# A nanobody against a polymerase nucleotidyl transferase domain

An arginine stands on a helix of the target, a polymerase nucleotidyl transferase domain-containing protein, with proline, methionine and leucine close by. This example follows a nanobody as its sequence is changed around that site. All structures and effects on binding are computed predictions, not measurements.

Target sequence: MWYNAHMVPTLEEISEKVRPVFEKYGVTRARIFGSYARGEARPDSDVDILVSPPPSMGLFEYMDLHEQLEHELGRPVDVVSEGSINKYFRPYIMLDLKLLYEK

Starting nanobody: QVQLVETGGGLVQPGGSLKLSCAASGSGIRPYMMGWYRQAPGKQRELVATMDSDGDIQSEDSVKGRFTISRDNAKNTVYLQMNSLKPEDTAVYYCNASENEDTFDVYWGQGTQVTVSS

Predicted complex (target, then binder):
């Protein structure tokens, strides 16, 4: 079986692509978790991102943020707000956190 | 910000017990979710147990009934009592603190080695 290594972007490549989006929407910090953070991502893996949005961001701005991130990365993105993490999921997110962006 | 230092690791025979301590400094631990994680050689880090600021505990199935997390907010310390130790429990054990509110700031200790060997 052969693989195209260029189908799984590096964390550095992800960080570079998402920075202008986070600047545009006023995100103060973003961290990656899940398979990308563990080095286990496959070409079909979602990019799991934990964001600290500005206090004024509403639902429509969140939906726009999500759409722009998927556009820039060319793949599915799961965007989770720091303020909305389910407490039973929190212990597992901590395992993998790596910094993508900080204002 | 919180600094965390783990102690109490060591070498123990199967079936034995150890009690790990995690001393915090820089801030009181009362508002934080406190936790213990471990990483065995060649494996990914995994959750062992957490206790939130309300005292609610979450533990992995592999350690339930054998390991007990506890906290003493006045001494600024969290503990992990480990009983009925098995070779599979051999790992570096890490203490962790995280905020429960609008931010998700996470602080890690440097770890303490636990080795269970016959």
């Amino acid at each position: 079986m052969w693989y195209n290594a260029h189908m799984v972007p590096t964390l550095e490549e992800i960080s570079e692509k998402v920075r202008p989006v986070f600047e545009k929407y006023g995100v103060t910090r973003a961290r990656i978790f899940g398979s990308y953070a563990r080095g286990e991502a496959r070409p079909d893996s979602d990019v799991d991102i934990l964001v600290s949005p500005p206090p004024s961001m509403g639902l429509f701005e969140y939906m726009d943020l999500h759409e722009q991130l998927e556009h820039e990365l060319g793949r599915p993105v799961d965007v989770v707000s720091e303020g909305s993490i389910n407490k039973y999921f929190r212990p597992y997110i901590m395992l993998d956190l790596k910094l993508l962006y900080e204002k | 910000q919180v600094q965390l230092v783990e102690t109490g690791g060591g070498l123990v025979q199967p079936g034995g017990s150890l009690k790990l301590s995690c001393a915090a400094s820089g801030s009181g631990i009362r508002p934080y979710m406190m936790g213990w994680y471990r990483q065995a050689p060649g494996k990914q880090r995994e959750l062992v147990a957490t206790m939130d600021s309300d005292g609610d505990i979450q533990s992995e199935d592999s350690v339930k009934g054998r390991f007990t997390i506890s906290r003493d907010n006045a001494k600024n310390t969290v503990y992990l009592q480990m009983n009925s130790l098995k070779p599979e429990d051999t790992a570096v054990y890490y203490c962790n603190a995280s905020e429960n509110e609008d931010t998700f700031d996470v602080y890690w200790g440097q770890g303490t080695q636990v080795t269970v060997s016959s």

Numbering runs sequentially along each chain and follows no antibody scheme. The arginine is target R90. The nanobody's framework lies against target P91, Y92, M94 and L95, its CDR2 loop meets K87 and Y88, and its CDR3 loop reaches from R90 to R29 and R31. Each step changes the best design so far, initially the starting nanobody.

## The CDR2 and CDR3 contacts

The first step changes Q to V at position 58 in CDR2 and F to I at position 104 in CDR3. Q58 hydrogen-bonds to the backbone of target Y88, and F104 fills a largely nonpolar pocket that includes target L50, I85, I93, M94 and L97. The calculation finds the pair about neutral, so it is not kept. V58 packs on target Y88 and P91, while I104 adds a backbone hydrogen bond to R29 but touches less of the pocket. Gains and losses may cancel.

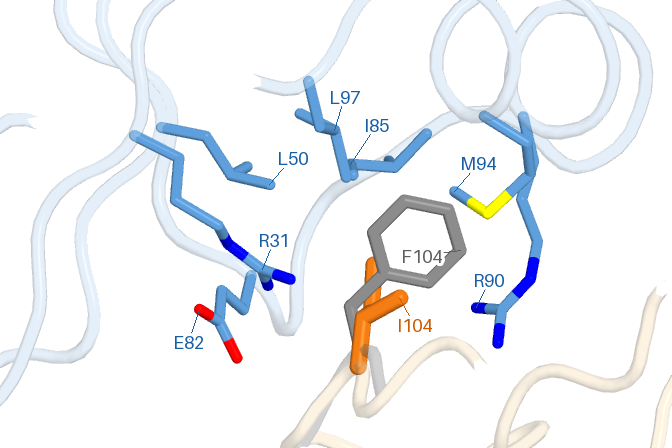
F to I at position 104 near target L50, I85 and L97, with the old side chain gray, the new one orange and target residues blue. Dashes in these pictures mark polar contacts in a single prediction; only those that persist from model to model count as bonds in the text.

Next come D to E at position 52, D to N at 56, S to R at 98 and D to S at 102. D52 and D56 form salt bridges with target K87, S98 rests on M94, and D102 grazes E82 and G83. The set is strongly disfavored by the calculation, and no reliable binding arrangement emerges. Removing acids and adding an arginine plausibly suits this positively charged site poorly.

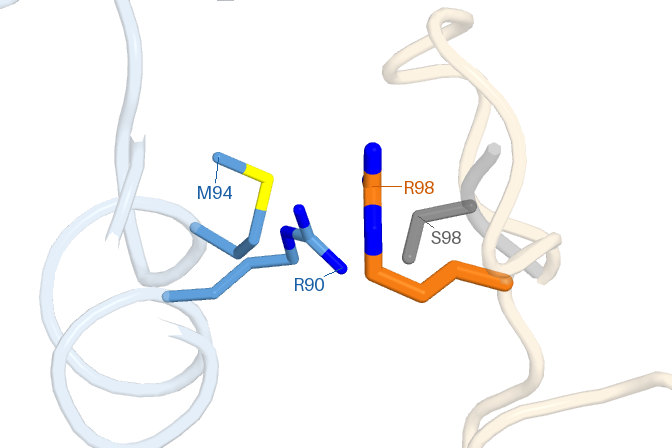
S to R at position 98, with target R90 and M94.

D to N at position 56 is then paired with F to Y at 104, altering a partner of target K87 and the pocket residue. This is expected to hurt. N56 only brushes the lysine, and Y104 loses the packing on target L50, I85 and L97, perhaps because its hydroxyl fits badly among nonpolar groups.

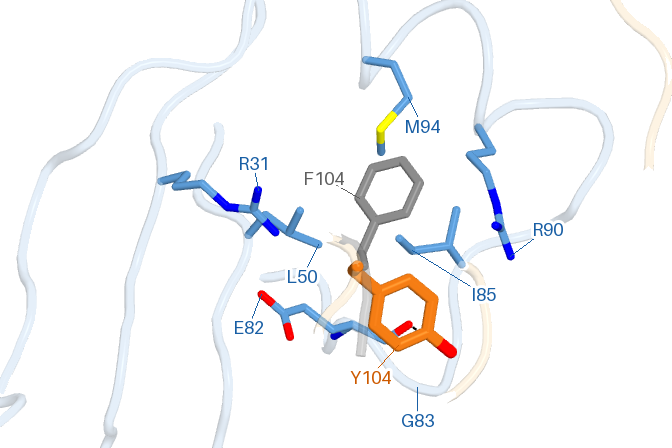
F to Y at position 104, with target L50, E82, I85 and R90.

The following step changes T to I at position 50, which lies on target P91, and D to I at 105, which pairs with target R29. The result is computed to be unfavorable. I50 still packs on the proline, but I105 makes no lasting contact, making the lost salt bridge the likelier cause.

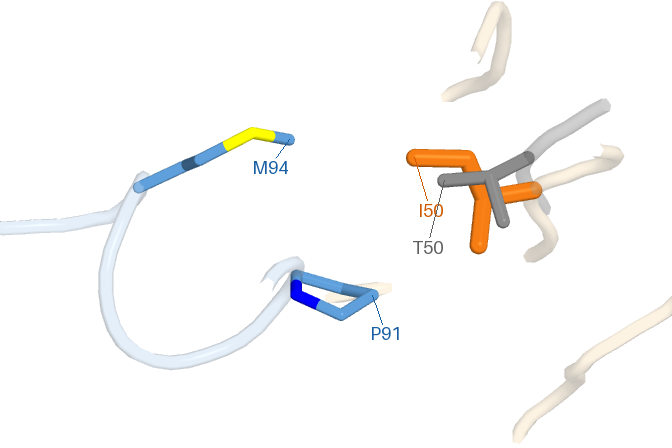
T to I at position 50, with target P91 and M94.

## Around target R90 and the neighboring pocket

Binder E99 hydrogen-bonds to target R90 through its backbone, and N100 also bonds to it. Changing E to Q at position 99 and N to L at 100 is expected to make little difference, and neither change is retained. Both bonds disappear, but binder M33 now packs on R90 and the backbone of F104 bonds to target R29, which may compensate.

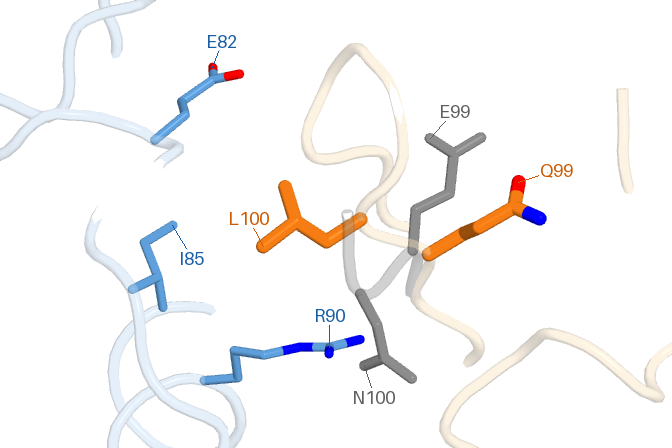
E to Q at position 99 and N to L at 100, with target E82, I85 and R90.

The next step changes R to P at position 30, a CDR1 site without steady target contact, and S to D at 98, which sits on target M94. The calculation favors this pair, and it becomes the best design so far. D98 keeps the M94 contact and forms a salt bridge with target R90, on which binder Y32 now packs. The new charge pair is the likeliest explanation, although P30, still out of contact, could contribute by shaping its loop.

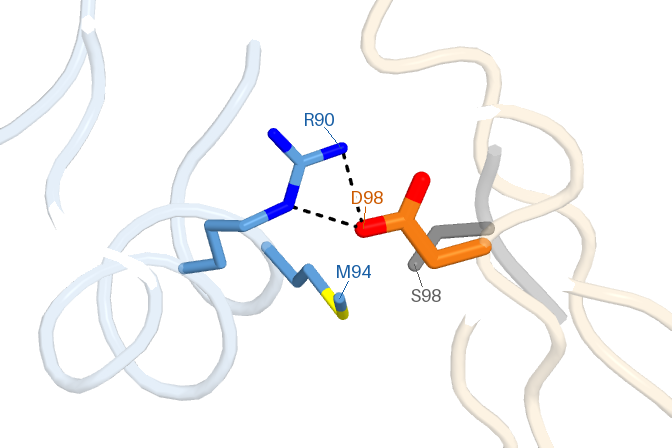
S to D at position 98, with target R90 and M94.

Q to V at position 58 and F to I at 104 now return, with Q58 against target Y88 and F104 in the pocket. Here they are computed to be favorable, and both are carried forward. V58 packs on target Y88 and P91. I104 keeps contact with L50, I85, I93 and L97, while its backbone bonds to R29 and E82 as well as R31. The same pair was neutral earlier, so its value appears to depend on the presence of P30, D98 or both.

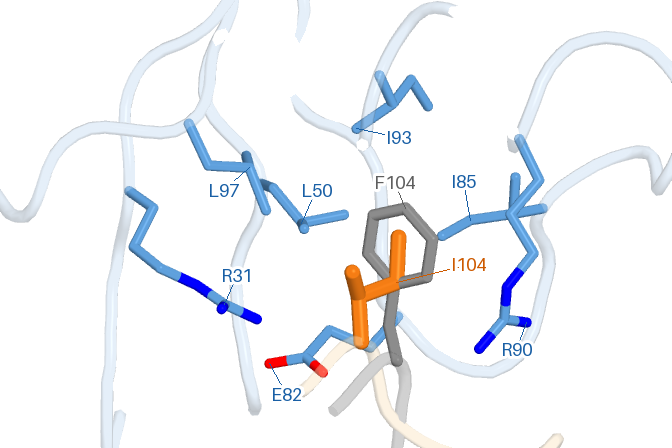
F to I at position 104, with target R31, L50, I85, I93 and L97.

S to D at position 53 and D to E at 102 alter a residue with no steady contact and one that skims target E82 and G83. The computed effect is roughly neutral, and the changes are dropped. Both residues remain peripheral, which probably explains the indifference.

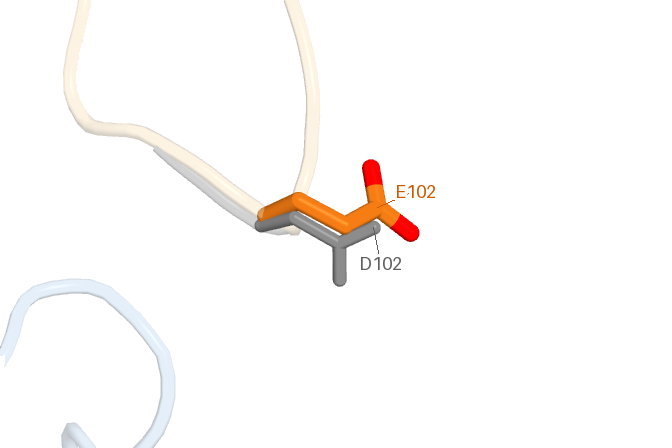
D to E at position 102, with no target residue close enough to be drawn.

Another step changes D to F at both positions 54 and 98. D54 has no steady contact, whereas D98 pairs with target R90. This is expected to hurt badly. F54 finds no partner, and F98 packs on target R90 and M94 without a salt bridge. Nonpolar contact seems a poor substitute for the charge.

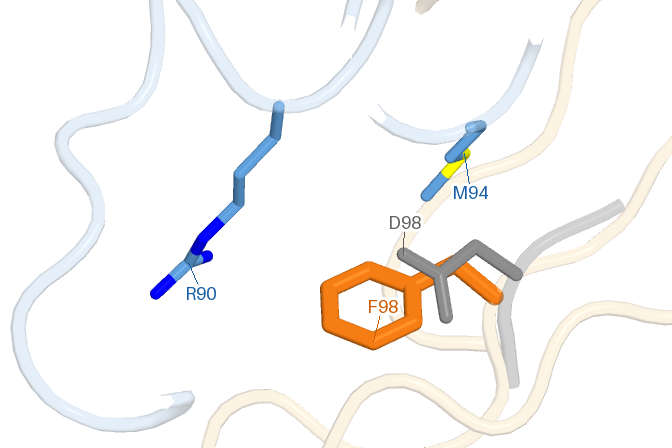
D to F at position 98, with target R90 and M94.

D to P at position 52, which by now only grazes target K87, is combined with D to A at 98, the partner of R90. The calculation strongly disfavors the combination. P52 has no steady contact, and A98 scarcely reaches target R90 or M94. The missing salt bridge is a likely cause, though proline may also distort CDR2.

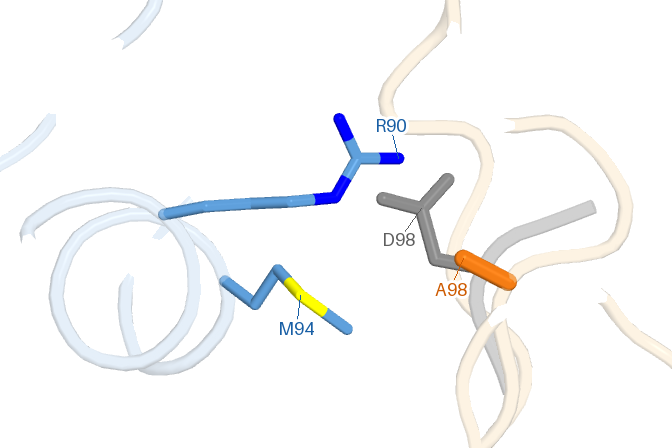
D to A at position 98, with target R90 and M94.

The changes D to L at position 56 and D to W at 98 replace the acids paired with target K87 and R90. They are computed to be unfavorable. L56 packs on target K87 and Y88, and W98 on R90 and M94. Binder E101 takes up a salt bridge with R90, but apparently this does not make up for the lost pairs.

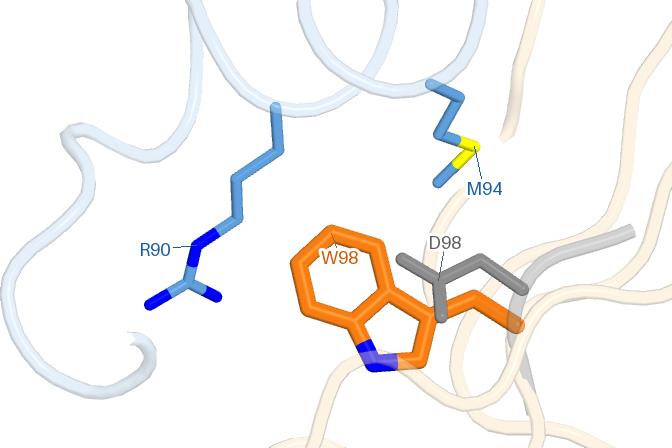
D to W at position 98, with target R90 and M94.

Next are D to Q at position 52, at the edge of target K87, and I to W at 104, in the pocket. A large unfavorable effect is computed. Q52 packs on the lysine, and W104 touches much of the pocket, but its backbone bond to target R29 is gone. The large ring may displace the loop, so broader contact need not mean a better fit.

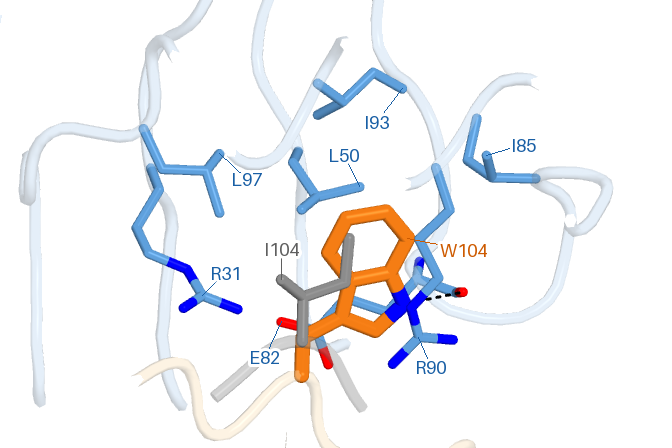
I to W at position 104, with target R31, L50, I85 and L97.

## Across the CDR loops

The next step changes M to L at position 33, D to E at 56, D to G at 98 and N to S at 100. M33 packs on target R90 and M94, D56 pairs with K87, and D98 and the N100 backbone engage R90. The set is disfavored by the calculation. L33 and S100 preserve the old contacts, while E56 and G98 make no salt bridges, suggesting that the loss lies with these two.

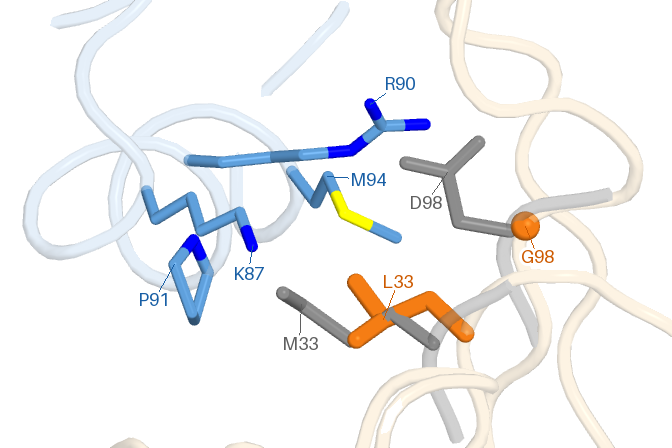
M to L at position 33 and D to G at 98, with target K87, R90, P91 and M94.

S to D at position 53, V to Q at 58, D to S at 98 and I to F at 104 follow. S53 has no steady contact, V58 lies on target Y88 and P91, D98 pairs with R90, and I104 occupies the pocket. Together they are expected to hurt considerably. S98 offers R90 only a hydrogen bond, Q58 leaves P91, and F104 lacks the backbone bond to R29. Undoing earlier gains probably matters more than D53, which stays out of contact.

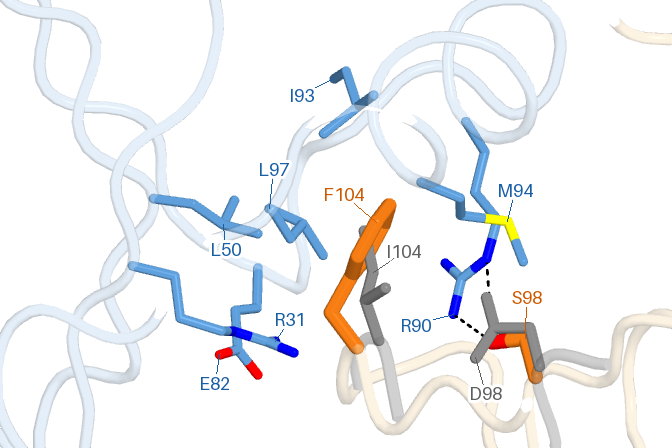
I to F at position 104 and D to S at 98, with target L50, R90, M94 and L97.

I to Y at position 104 and D to G at 105 alter the pocket residue and the partner of target R29. The outcome is computed to be strongly unfavorable. Y104 hydrogen-bonds to target R90 but leaves L50 and L97, G105 cannot form a salt bridge, and binder D102 moves close to the like-charged target E82. Any of these could contribute.

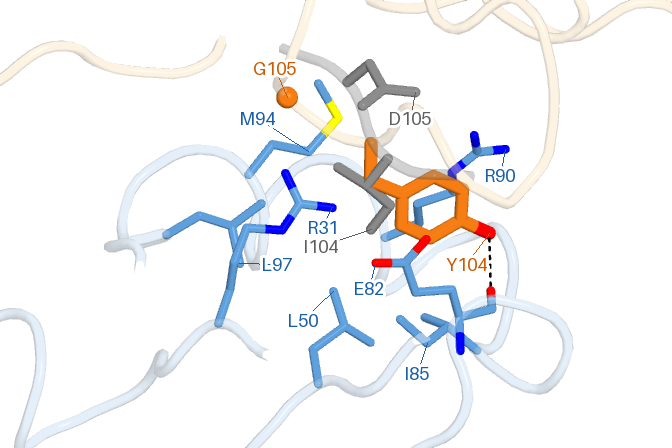
I to Y at position 104 and D to G at 105, with target R31, L50, E82 and L97.

A further step changes D to R at position 56, V to K at 58, D to S at 98 and D to L at 102. The old residues touch, respectively, target K87, Y88 and P91, R90 and M94, and, faintly, E82 and G83. The calculation heavily disfavors the set and cannot place the nanobody with confidence. Repulsion between the new positive charges and target K87 is a plausible factor, as is the loss of D98.

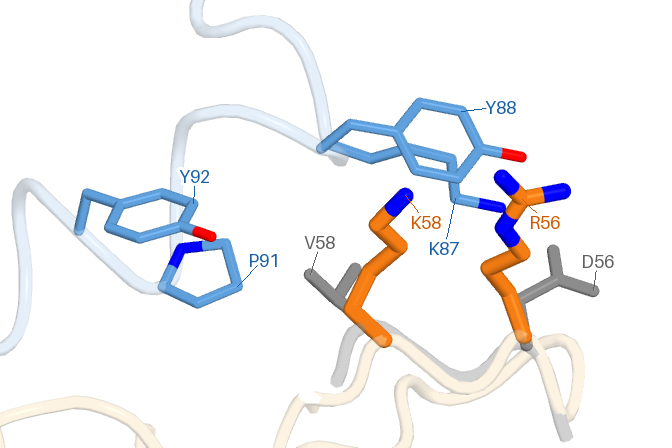
D to R at position 56 and V to K at 58, laid onto the earlier design's pose, with target K87, Y88, P91 and Y92.

Then come I to S at position 29, D to T at 56, D to E at 102 and I to V at 104. I29 has no steady contact, D56 pairs with target K87, D102 skims E82 and G83, and I104 sits in the pocket. These changes are expected to help, and all four enter the best design so far. T56 hydrogen-bonds to target K87 and packs on it and Y88, so a charge here is evidently dispensable. V104 keeps the backbone bonds and still reaches target L50 and L97. S29 and E102 gain no contacts, which points tentatively to T56 or V104.

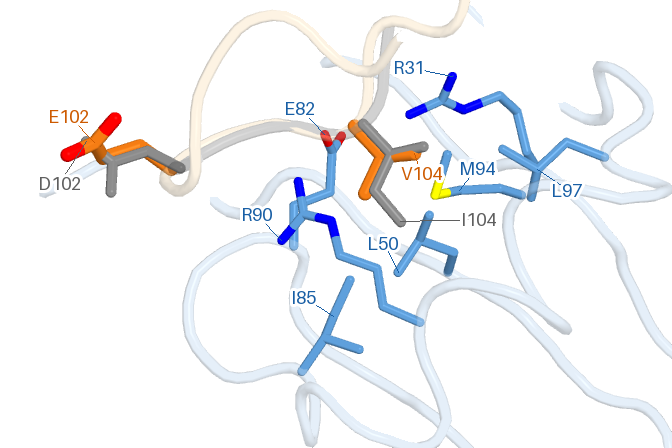
I to V at position 104 and D to E at 102, with target R31, L50, E82 and L97.

T to W at position 50, on target P91, is tried with V to E at 104, on target L50 and L97. The pair is computed to be unfavorable. W50 extends to target K87 and Y88, but binder M33 loses its packing on R90 and M94. E104 gains a salt bridge with R90 while losing backbone bonds to R29 and E82. Its charge, close to target E82 and L50, probably suits the pocket poorly.

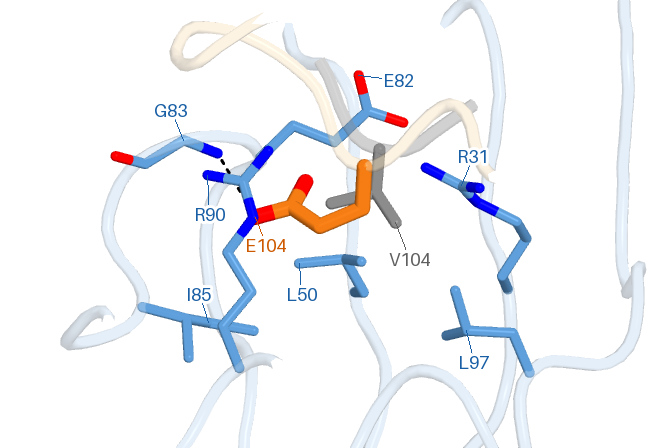
V to E at position 104, with target L50, E82 and R90.

Also tested are Y to L at position 32, M to E at 33, T to L at 103 and V to S at 106. Y32 packs on target R90, M33 on R90, P91 and M94, and V106 on M94, while the T103 backbone bonds to R90. The calculation disfavors this step by a wide margin. None of the replacements makes more than a glancing contact, and even the acidic E33 forms no salt bridge. The helix seems to need nonpolar cover as well as a countercharge.

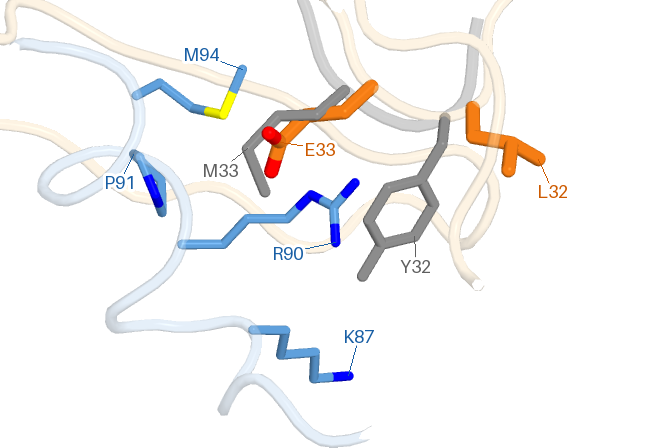
M to E at position 33 and Y to L at 32, with target K87, R90, P91 and M94.

## The complete interface

The best design overall carries S29, P30, T56, V58, D98, E102 and V104. It is strongly favored over the start by the calculation, and its interface is predicted with confidence.

Final nanobody: QVQLVETGGGLVQPGGSLKLSCAASGSGSPPYMMGWYRQAPGKQRELVATMDSDGTIVSEDSVKGRFTISRDNAKNTVYLQMNSLKPEDTAVYYCNADENEETVDVYWGQGTQVTVSS

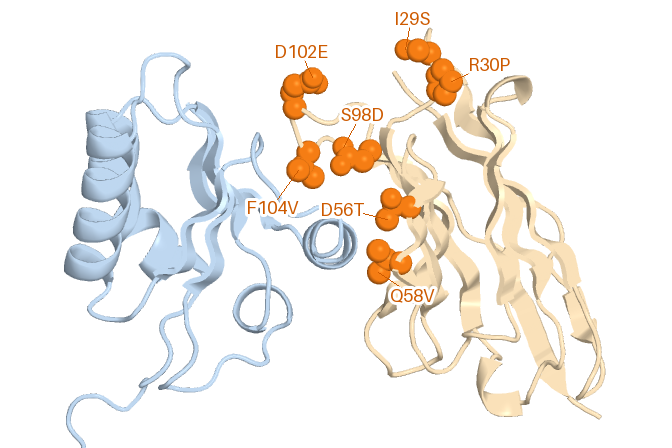
The whole final complex, with the target pale blue, the binder pale orange and side chains that differ from the start as orange spheres.

## What this target wants from a binder

Because every step combines changes, preferences at single positions are inferences. The predictions most consistently favor aspartate at binder position 98, paired with target R90, with binder Y32 and M33 packing on the same arginine. At position 104 they favor a compact, branched nonpolar residue, valine or isoleucine, that reaches target L50 and L97 while its backbone bonds to R29, R31 and E82. An acid at 105 supplies the salt bridge to target R29.

In CDR2, the predictions favor threonine at 56 and valine at 58 against target K87, Y88 and P91, with binder D52 and D54 pairing with the lysine. Binder V106 covers target M94. Framework residues Y37, R45, L47 and W108, never changed here, pack on the P91 to L95 stretch of the target.

The predictions argue against adding positive charges near target K87 or R90, removing the acid at binder position 98 or 105, placing tyrosine, tryptophan or glutamate at 104, and trading the nonpolar cover over the helix for polar side chains.